# Edits to an antibody Fv against an archaeal DUF3303 domain-containing protein

Target: MKFVTFINAYPDKYSDMFLLLKSMHVPDGISIISSYFIFGKPDAMVIFECGDESKALKFVETFAGVGDTETHVLVSVERI

Starting Fv, with heavy chain (HC) and light chain (LC) each numbered sequentially: VH: QVQLKQSDAELVKPGASVKISCKASGYGFKNVLMHWVKQKPEQGLDWIGYIYPEEGITKYNEKFKDKVTLTADKSSSTASMHLNSLTSEDSAVYFCKRQDQTGTYWGQGTTLTVSS VL: DILMTQSHKFMSTSVGDRVSITCKASQDIKTLVAWYQQKPGRSPKVLIYSADFRNTGVPDRFTGSGSGTDFTLTISNVQSEDLTDYFCQQEYSYPLTFGVGTKLELK

A model of the two together, with the target as the first chain:
Amino acid sequence: MKFVTFINAYPDKYSDMFLLLKSMHVPDGISIISSYFIFGKPDAMVIFECGDESKALKFVETFAGVGDTETHVLVSVERI
Amino acid sequence: QVQLKQSDAELVKPGASVKISCKASGYGFKNVLMHWVKQKPEQGLDWIGYIYPEEGITKYNEKFKDKVTLTADKSSSTASMHLNSLTSEDSAVYFCKRQDQTGTYWGQGTTLTVSS
Amino acid sequence: DILMTQSHKFMSTSVGDRVSITCKASQDIKTLVAWYQQKPGRSPKVLIYSADFRNTGVPDRFTGSGSGTDFTLTISNVQSEDLTDYFCQQEYSYPLTFGVGTKLELK
Repeated sequence: MKFVTFINAYPDKYSDMFLLLKSMHVPDGISIISSYFIFGKPDAMVIFECGDESKALKFVETFAGVGDTETHVLVSVERI
Repeated sequence: QVQLKQSDAELVKPGASVKISCKASGYGFKNVLMHWVKQKPEQGLDWIGYIYPEEGITKYNEKFKDKVTLTADKSSSTASMHLNSLTSEDSAVYFCKRQDQTGTYWGQGTTLTVSS
Repeated sequence: DILMTQSHKFMSTSVGDRVSITCKASQDIKTLVAWYQQKPGRSPKVLIYSADFRNTGVPDRFTGSGSGTDFTLTISNVQSEDLTDYFCQQEYSYPLTFGVGTKLELK
């Protein structure tokens, strides 16, 4: 399954979020497809794959100390 | 595999300064945080700070901000910790540590003894 | 600073037993805790990330659990090489902080 997580950094946590995205440990079962800093809001996004929603939710907690997150499931337009 | 090799044990006098180094082998040195940790046998572990070598960005534990300066040399893949104004309270084992997608890696430790 | 409390400095067990080492955070840290093993004279070795993700090469007998403030490292079928020190560490916010450790001893 593919997911996108948007991250909006807490006040005074932007640099922590920045470095976390550049250097974070990625657990087994999670594959990062791409990640971006956003000019504007929200501050960043991560596109990733994993086998189930439970692992996805747990992975997203990586960002809990640096910002609010919003996660969506991605479904290919070509496969509907 | 990533390996972190630290400089040899140091015996120094109070009031002196010391540099403890940590050389990384493998790749990814400049794009990975290098953390430093202090361990005293009876008191457990204290996180000192980190350096992000690519941009030279540092963060320090408030307890150590006036004691420690962290630097990195990208060309030699070596992170260094400078401790100033040494006292007996600085006697400890100091570790460098990094974490990436392949795992968490610790240096072998550098024992610092501050003695008159 | 987030205080990480391991209430037992020492725990006694026997080879083949199940033992659980506990760690309590002074605030909600979600699952952002790691567990380390350290043998005398050696550097720490990570066992568990994110409360329950086992690091590569760590035996199945090591399991982590918990979220929020209460975390547990469980060792099933204790082996003689497991009779050493264990630390928790929070990865939620800076400064990063460690528990004081629990030494697992032969009963």

All structures and binding outcomes here are computed predictions, not measurements.

## LC F53D

LC F53, in CDR-L2, rests against target P27 and K58. With aspartate here, predicted binding is stronger than for the starting design, and the mutant becomes the incumbent. LC D53 forms a salt bridge with K58, which neighboring LC D52 already engages. Charge pairing apparently suits this lysine better than aromatic packing does.

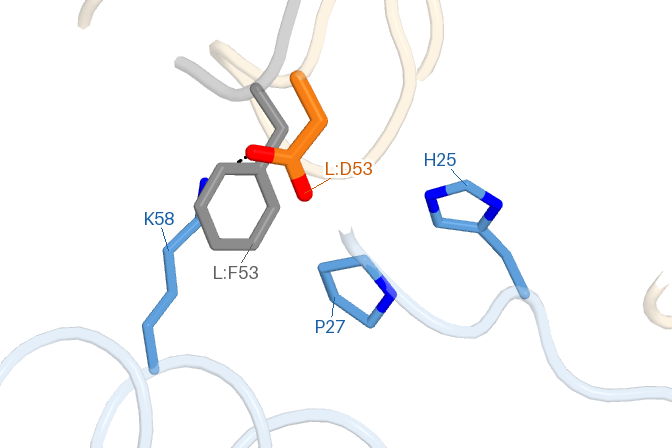
LC F53D near target H25, P27 and K58, with the old side chain gray, the new one orange and target residues blue. Here and below, any dashes link polar atoms that lie close in one sampled model; the text counts only contacts that most of the models share.

## HC Y52L, LC D52K

HC Y52, in CDR-H2, lies against target L19 and K22, while LC D52 pairs with K58. The mutant is much less likely to bind, by the model, and the incumbent stays. No reliable pose emerges. Placing a lysine opposite K58 plausibly turns attraction into repulsion, although losing the tyrosine ring may also contribute.

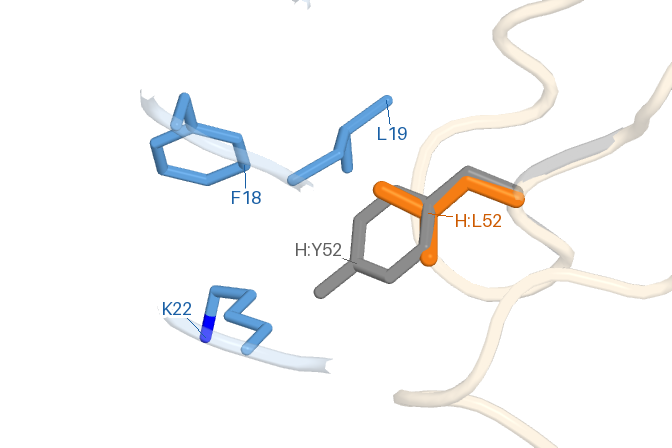
HC Y52L, overlaid on the earlier pose, with target F18, L19 and K22.

## HC Y52F, LC S50R, LC Y92R

HC Y52 touches target L19 and K22, LC S50 makes a backbone-mediated hydrogen bond with K58, and LC Y92 in CDR-L3 covers A64 and G65. Predicted binding is far weaker, so the edits are dropped. The model cannot place this mutant with confidence. The arginines are plausible culprits, one bringing positive charge near K58 and the other replacing a flat ring over small residues, but neither is tested alone.

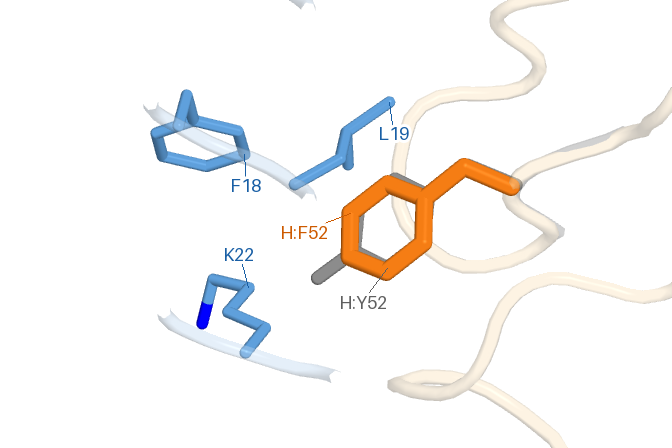
HC Y52F, superimposed on the earlier pose, beside target F18, L19 and K22.

## LC K30N, LC Y49S, LC Y94K

LC K30 in CDR-L1 contacts target E61 and A64, framework LC Y49 meets H25, and LC Y94 in CDR-L3 meets D16. The combination is computed to be highly unfavorable and is discarded. The binding geometry is uncertain. Removing two rings and a positive charge near E61 may strip too much from separate parts of the interface.

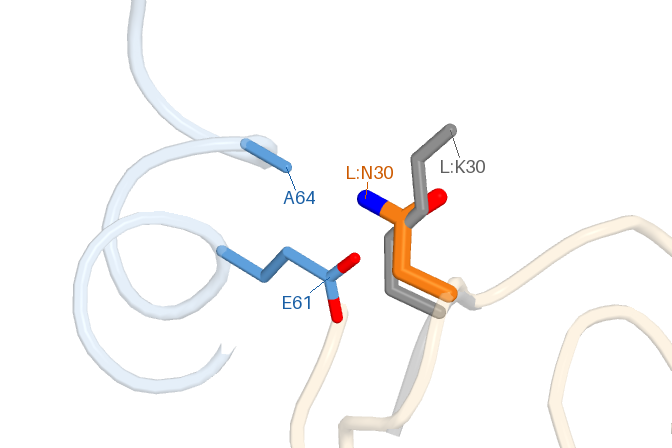
LC K30N with target E61 and A64.

## LC Y49H, LC D52W, LC D53E

LC Y49 lies against target H25, and both aspartates pair with K58. Predicted binding is much weaker, leaving the incumbent in place. LC E53 keeps a salt bridge, but LC W52 only leans on K58, and LC H49 has no stable contact. A new hydrogen bond from LC Y92 to the A64 backbone apparently cannot offset the lost charge pair and ring contact.

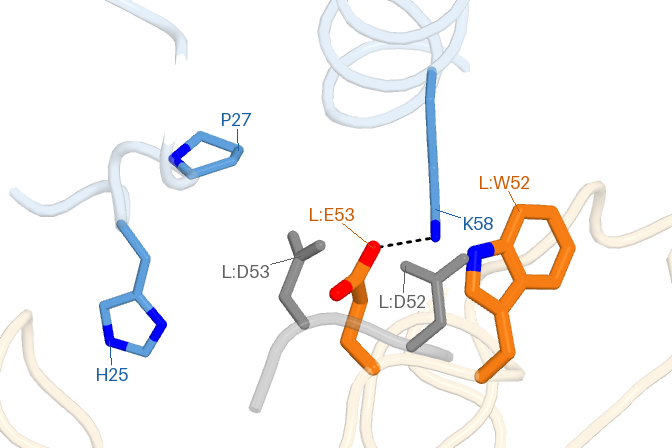
LC D53E and LC D52W near target H25, P27 and K58.

## HC Q99K, LC V33L, LC Y94L

HC Q99, in CDR-H3, grazes target S23 and H25, LC V33 has no consistent target contact, and LC Y94 touches D16. This mutant is less likely to bind, by the model, and is not retained.

HC K99 sits more closely against S23 and H25, LC L33 stays off the target, and LC L94 reaches S15, D16 and L19, with a backbone-mediated hydrogen bond to D16. HC N31 and L33 gain contacts around target K22. However, HC Y52 leaves L19, LC K30 leaves E61, and the salt bridge from HC K59 to D16 breaks. These losses seem to outweigh the gains.

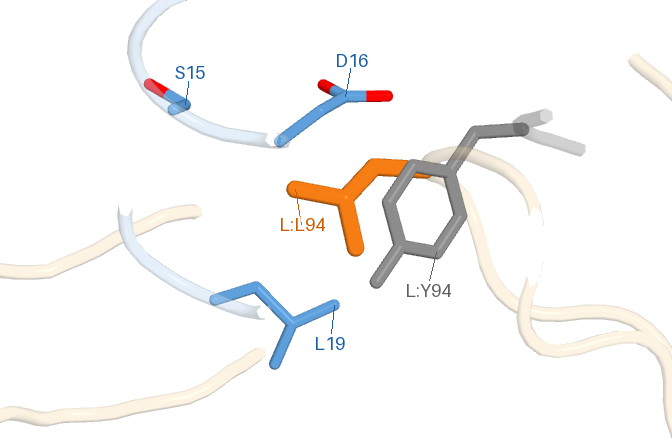
LC Y94L with target S15, D16 and L19.

## HC N31D, HC Q99R

HC N31, in CDR-H1, brushes target K22, and HC Q99 brushes S23 and H25. The pair is computed to be favorable, and this mutant is the new incumbent. HC R99 now lies against H25, while HC D31 only skims K22 and S23. Closer packing or longer-range attraction between the aspartate and K22 could account for the gain, but the two cannot be separated.

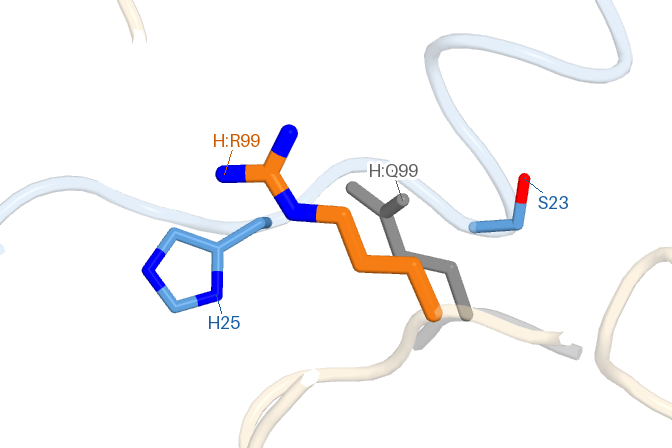
HC Q99R beside target S23 and H25.

## HC D31E, HC D100M, LC L32V

HC D31 lightly touches target K22 and S23, HC D100 has a backbone-mediated hydrogen bond with H25, and LC L32 sits against E61 and T62. Predicted binding is far weaker, and the incumbent is kept. HC M100 preserves the hydrogen bond, but HC E31 merely grazes S23, LC V32 scarcely reaches E61 and T62, and HC L33 loses L19. Valine may be too short here, loosening the fit against the target helix.

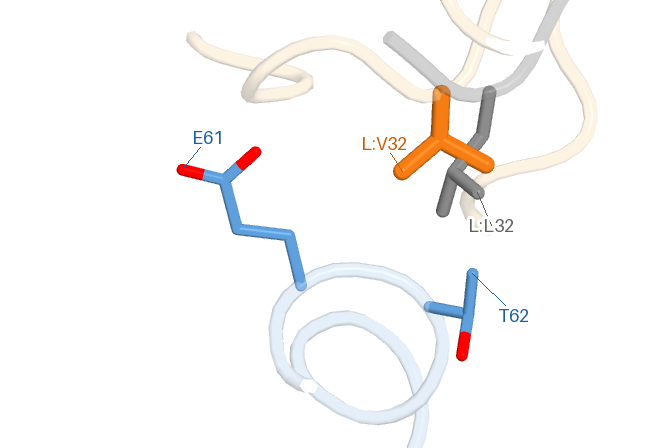
LC L32V facing target E61 and T62.

## HC R99F, HC D100E, HC Q101M

In CDR-H3, HC R99 and D100 engage target H25, while HC Q101 touches V26 and hydrogen-bonds to the backbone of M24 and V26. The edits are computed to be strongly unfavorable and are set aside. HC F99 and E100 only skim S23, and HC M101 keeps the V26 packing without the hydrogen bonds. This target loop probably needs polar partners for its exposed backbone.

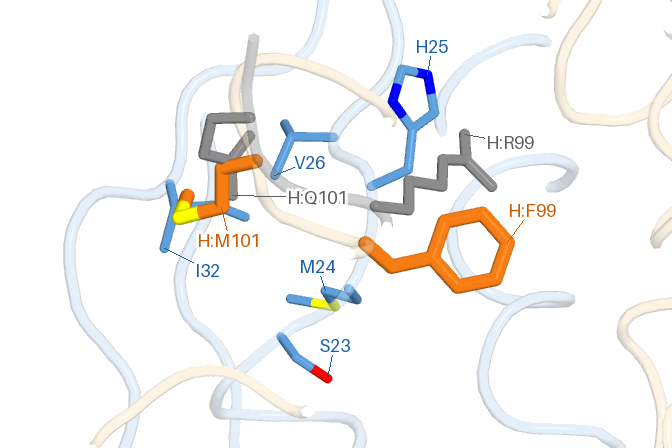
HC Q101M and HC R99F with target S23, M24, H25, V26 and I32.

## LC Y94L

LC Y94, which contacts target D16, is now edited alone. The mutant is far less likely to bind, by the model, so the incumbent stands.

LC L94 again reaches S15, D16 and L19, with a backbone-mediated hydrogen bond to D16, and the pose shifts. HC D31 and L33 gain contacts with K22 and HC Y52 gains F18, but HC Y52 loses L19, and LC K30 and T31 lose interactions with E61. In this background, leucine seems to improve its own packing at the expense of contacts elsewhere.

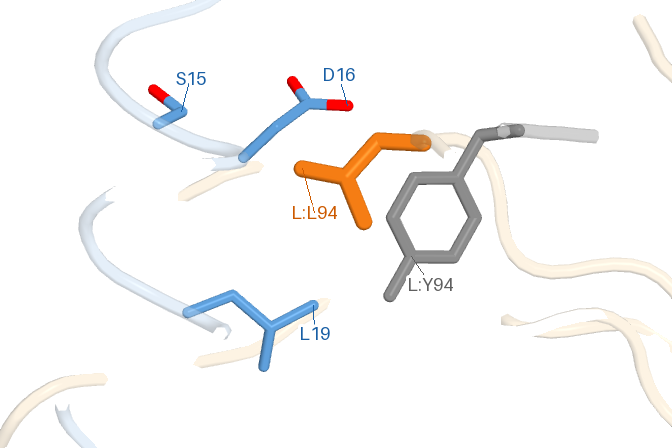
LC Y94L among target S15, D16 and L19.

## HC Y50K, HC E55V, HC K59N

In CDR-H2, HC Y50 lies on target L19, HC E55 grazes F18, and HC K59 pairs with D16. Predicted binding is much weaker, and none of the edits is kept. HC K50 takes over the D16 salt bridge, HC V55 and N59 make no lasting contact, and HC Y52 picks up F18. Relocating the charge pair costs an aromatic contact with hydrophobic L19, which is probably a poor trade.

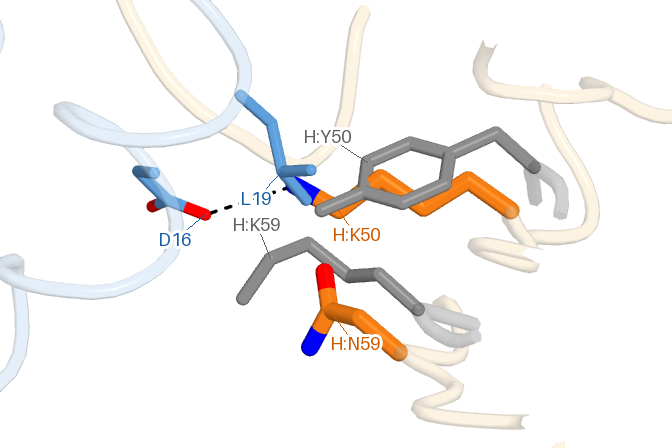
HC Y50K and HC K59N near target D16 and L19.

## HC R99Q, LC Y94L, LC P95R

HC R99 rests on target H25, LC Y94 touches D16, and LC P95 has no steady contact. By the model, this mutant is more likely to bind, and it replaces the incumbent.

The restored HC Q99 skims S23, M24 and H25, and LC L94 lies against D16 and L19. HC L33 gains packing and a backbone-mediated hydrogen bond with S23, and HC Y52 gains F18. This time the L19 and E61 contacts elsewhere survive. LC R95 has no stable target contact, but removing proline might let CDR-L3 accommodate the leucine. The reversion at HC 99 could also be responsible.

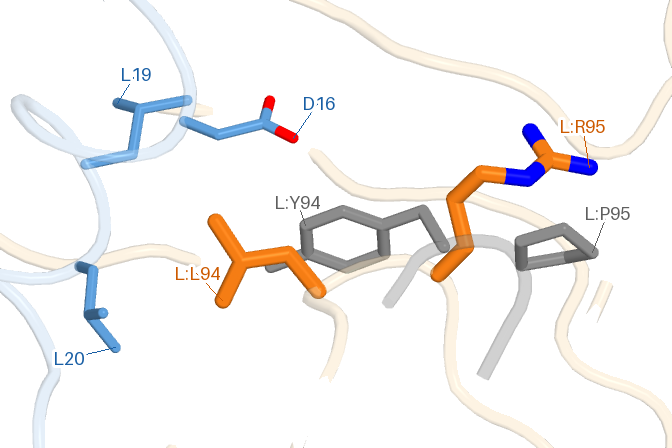
LC Y94L and LC P95R with target D16, L19 and L20, the earlier binder overlaid on the new pose.

## HC V32S, HC L33V, LC Y92E

HC V32 brushes target K22 and S23, HC L33 contacts L19 and S23, and LC Y92 covers A64 and G65. The set is computed to be unfavorable and is not carried forward. HC S32 loses contact, HC V33 keeps only L19, and LC E92 keeps only G65. Also lost are the backbone-mediated bond from LC T31 to E61, the LC D53 salt bridge with K58, and LC L94 packing on D16. The smaller side chains may seat the Fv less snugly.

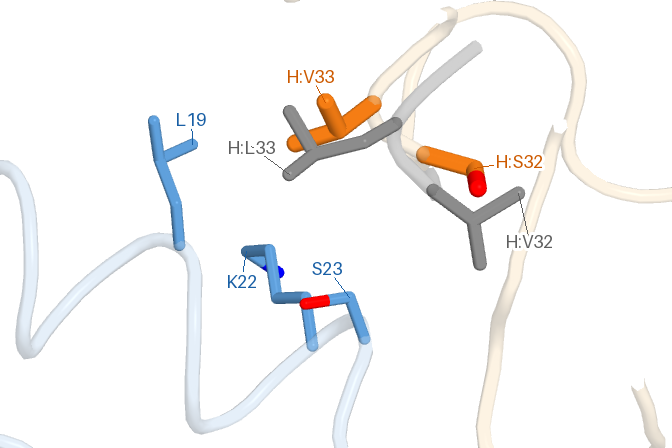
HC L33V and HC V32S beside target L19, K22 and S23.

## HC Q101I, LC D52M, LC D53L

HC Q101 touches target V26 and shares a main-chain hydrogen bond with M24, while LC D52 and D53 pair with K58. Predicted binding is far weaker, so the incumbent remains. No dependable pose is found. Leaving K58 without either acidic partner is a likely cause, though branched isoleucine may also fit poorly against the target loop.

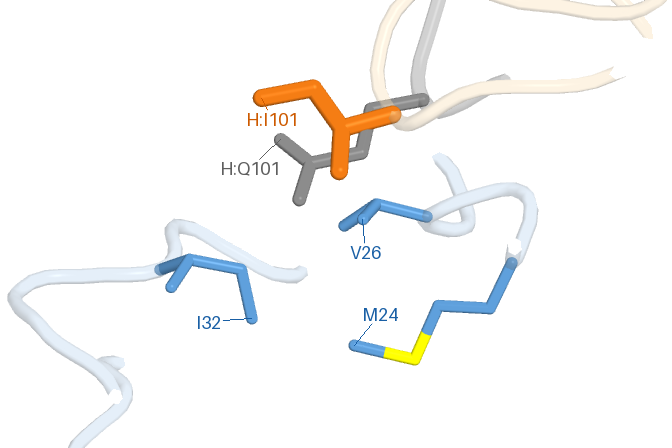
HC Q101I near target M24, V26 and I32.

## HC Y52H, LC Y49W, LC D53G

HC Y52 spans target F18, L19 and K22, LC Y49 touches H25, and LC D53 pairs with K58. The model rates this mutant much less likely to bind, and it is dropped. LC W49 still meets H25 and HC E55 gains F18, but HC H52 retains only L19 and LC G53 has no stable contact. The smaller ring and missing salt bridge probably both contribute.

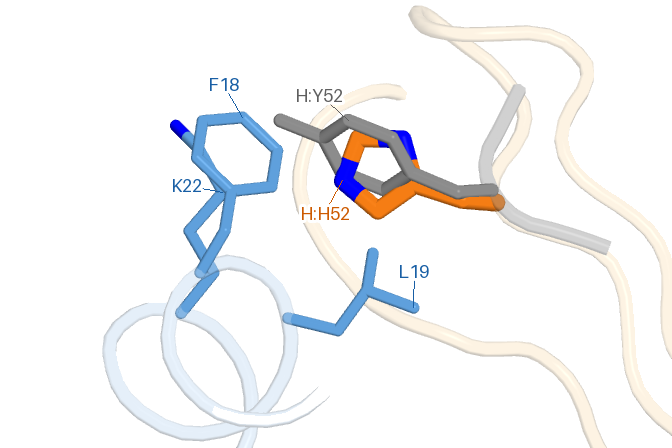
HC Y52H with target F18, L19 and K22.

## Final design and target preferences

The best design carries HC N31D and LC F53D, Y94L and P95R. Its predicted binding is far stronger than that of the starting Fv, and its interface is modelled with confidence.

Final sequence: VH: QVQLKQSDAELVKPGASVKISCKASGYGFKDVLMHWVKQKPEQGLDWIGYIYPEEGITKYNEKFKDKVTLTADKSSSTASMHLNSLTSEDSAVYFCKRQDQTGTYWGQGTTLTVSS VL: DILMTQSHKFMSTSVGDRVSITCKASQDIKTLVAWYQQKPGRSPKVLIYSADDRNTGVPDRFTGSGSGTDFTLTISNVQSEDLTDYFCQQEYSLRLTFGVGTKLELK

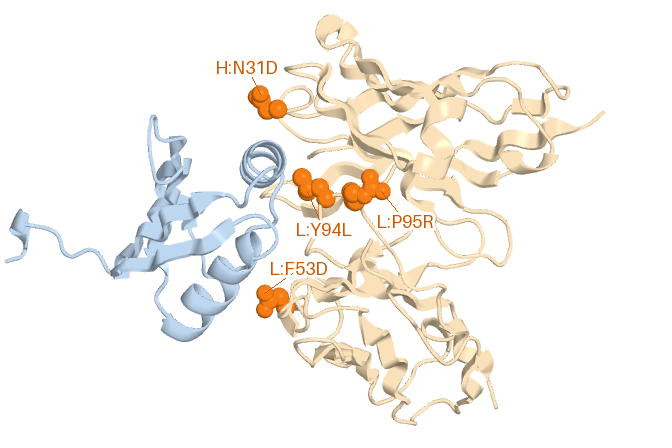
The final complex, with the target pale blue, the binder pale orange and side chains that differ from the start as orange spheres.

The predictions favor acidic side chains at LC 52 and 53, facing target K58. Aspartate at LC 53 is the only gain traced to a single edit, so the other preferences are less certain. Along the same target helix, LC K30, T31 and L32 offer positive charge, hydrogen bonding and packing to E61, while LC Y92 lays a ring over A64 and G65.

The target helix bearing F18, L19, K22 and S23 appears to prefer aromatic and sizeable aliphatic residues, supplied by HC L33, Y50, Y52 and I57. The M24–V26 loop is served by a ring at LC 49 and polar HC Q101. Leucine at LC 94 is favored only in the mutant that also carries LC P95R and HC R99Q.

The predictions argue against removing acids or adding positive charge near K58, shrinking the packing residues, making CDR-H3 more hydrophobic, and gaining local contacts at the cost of those with L19 and E61.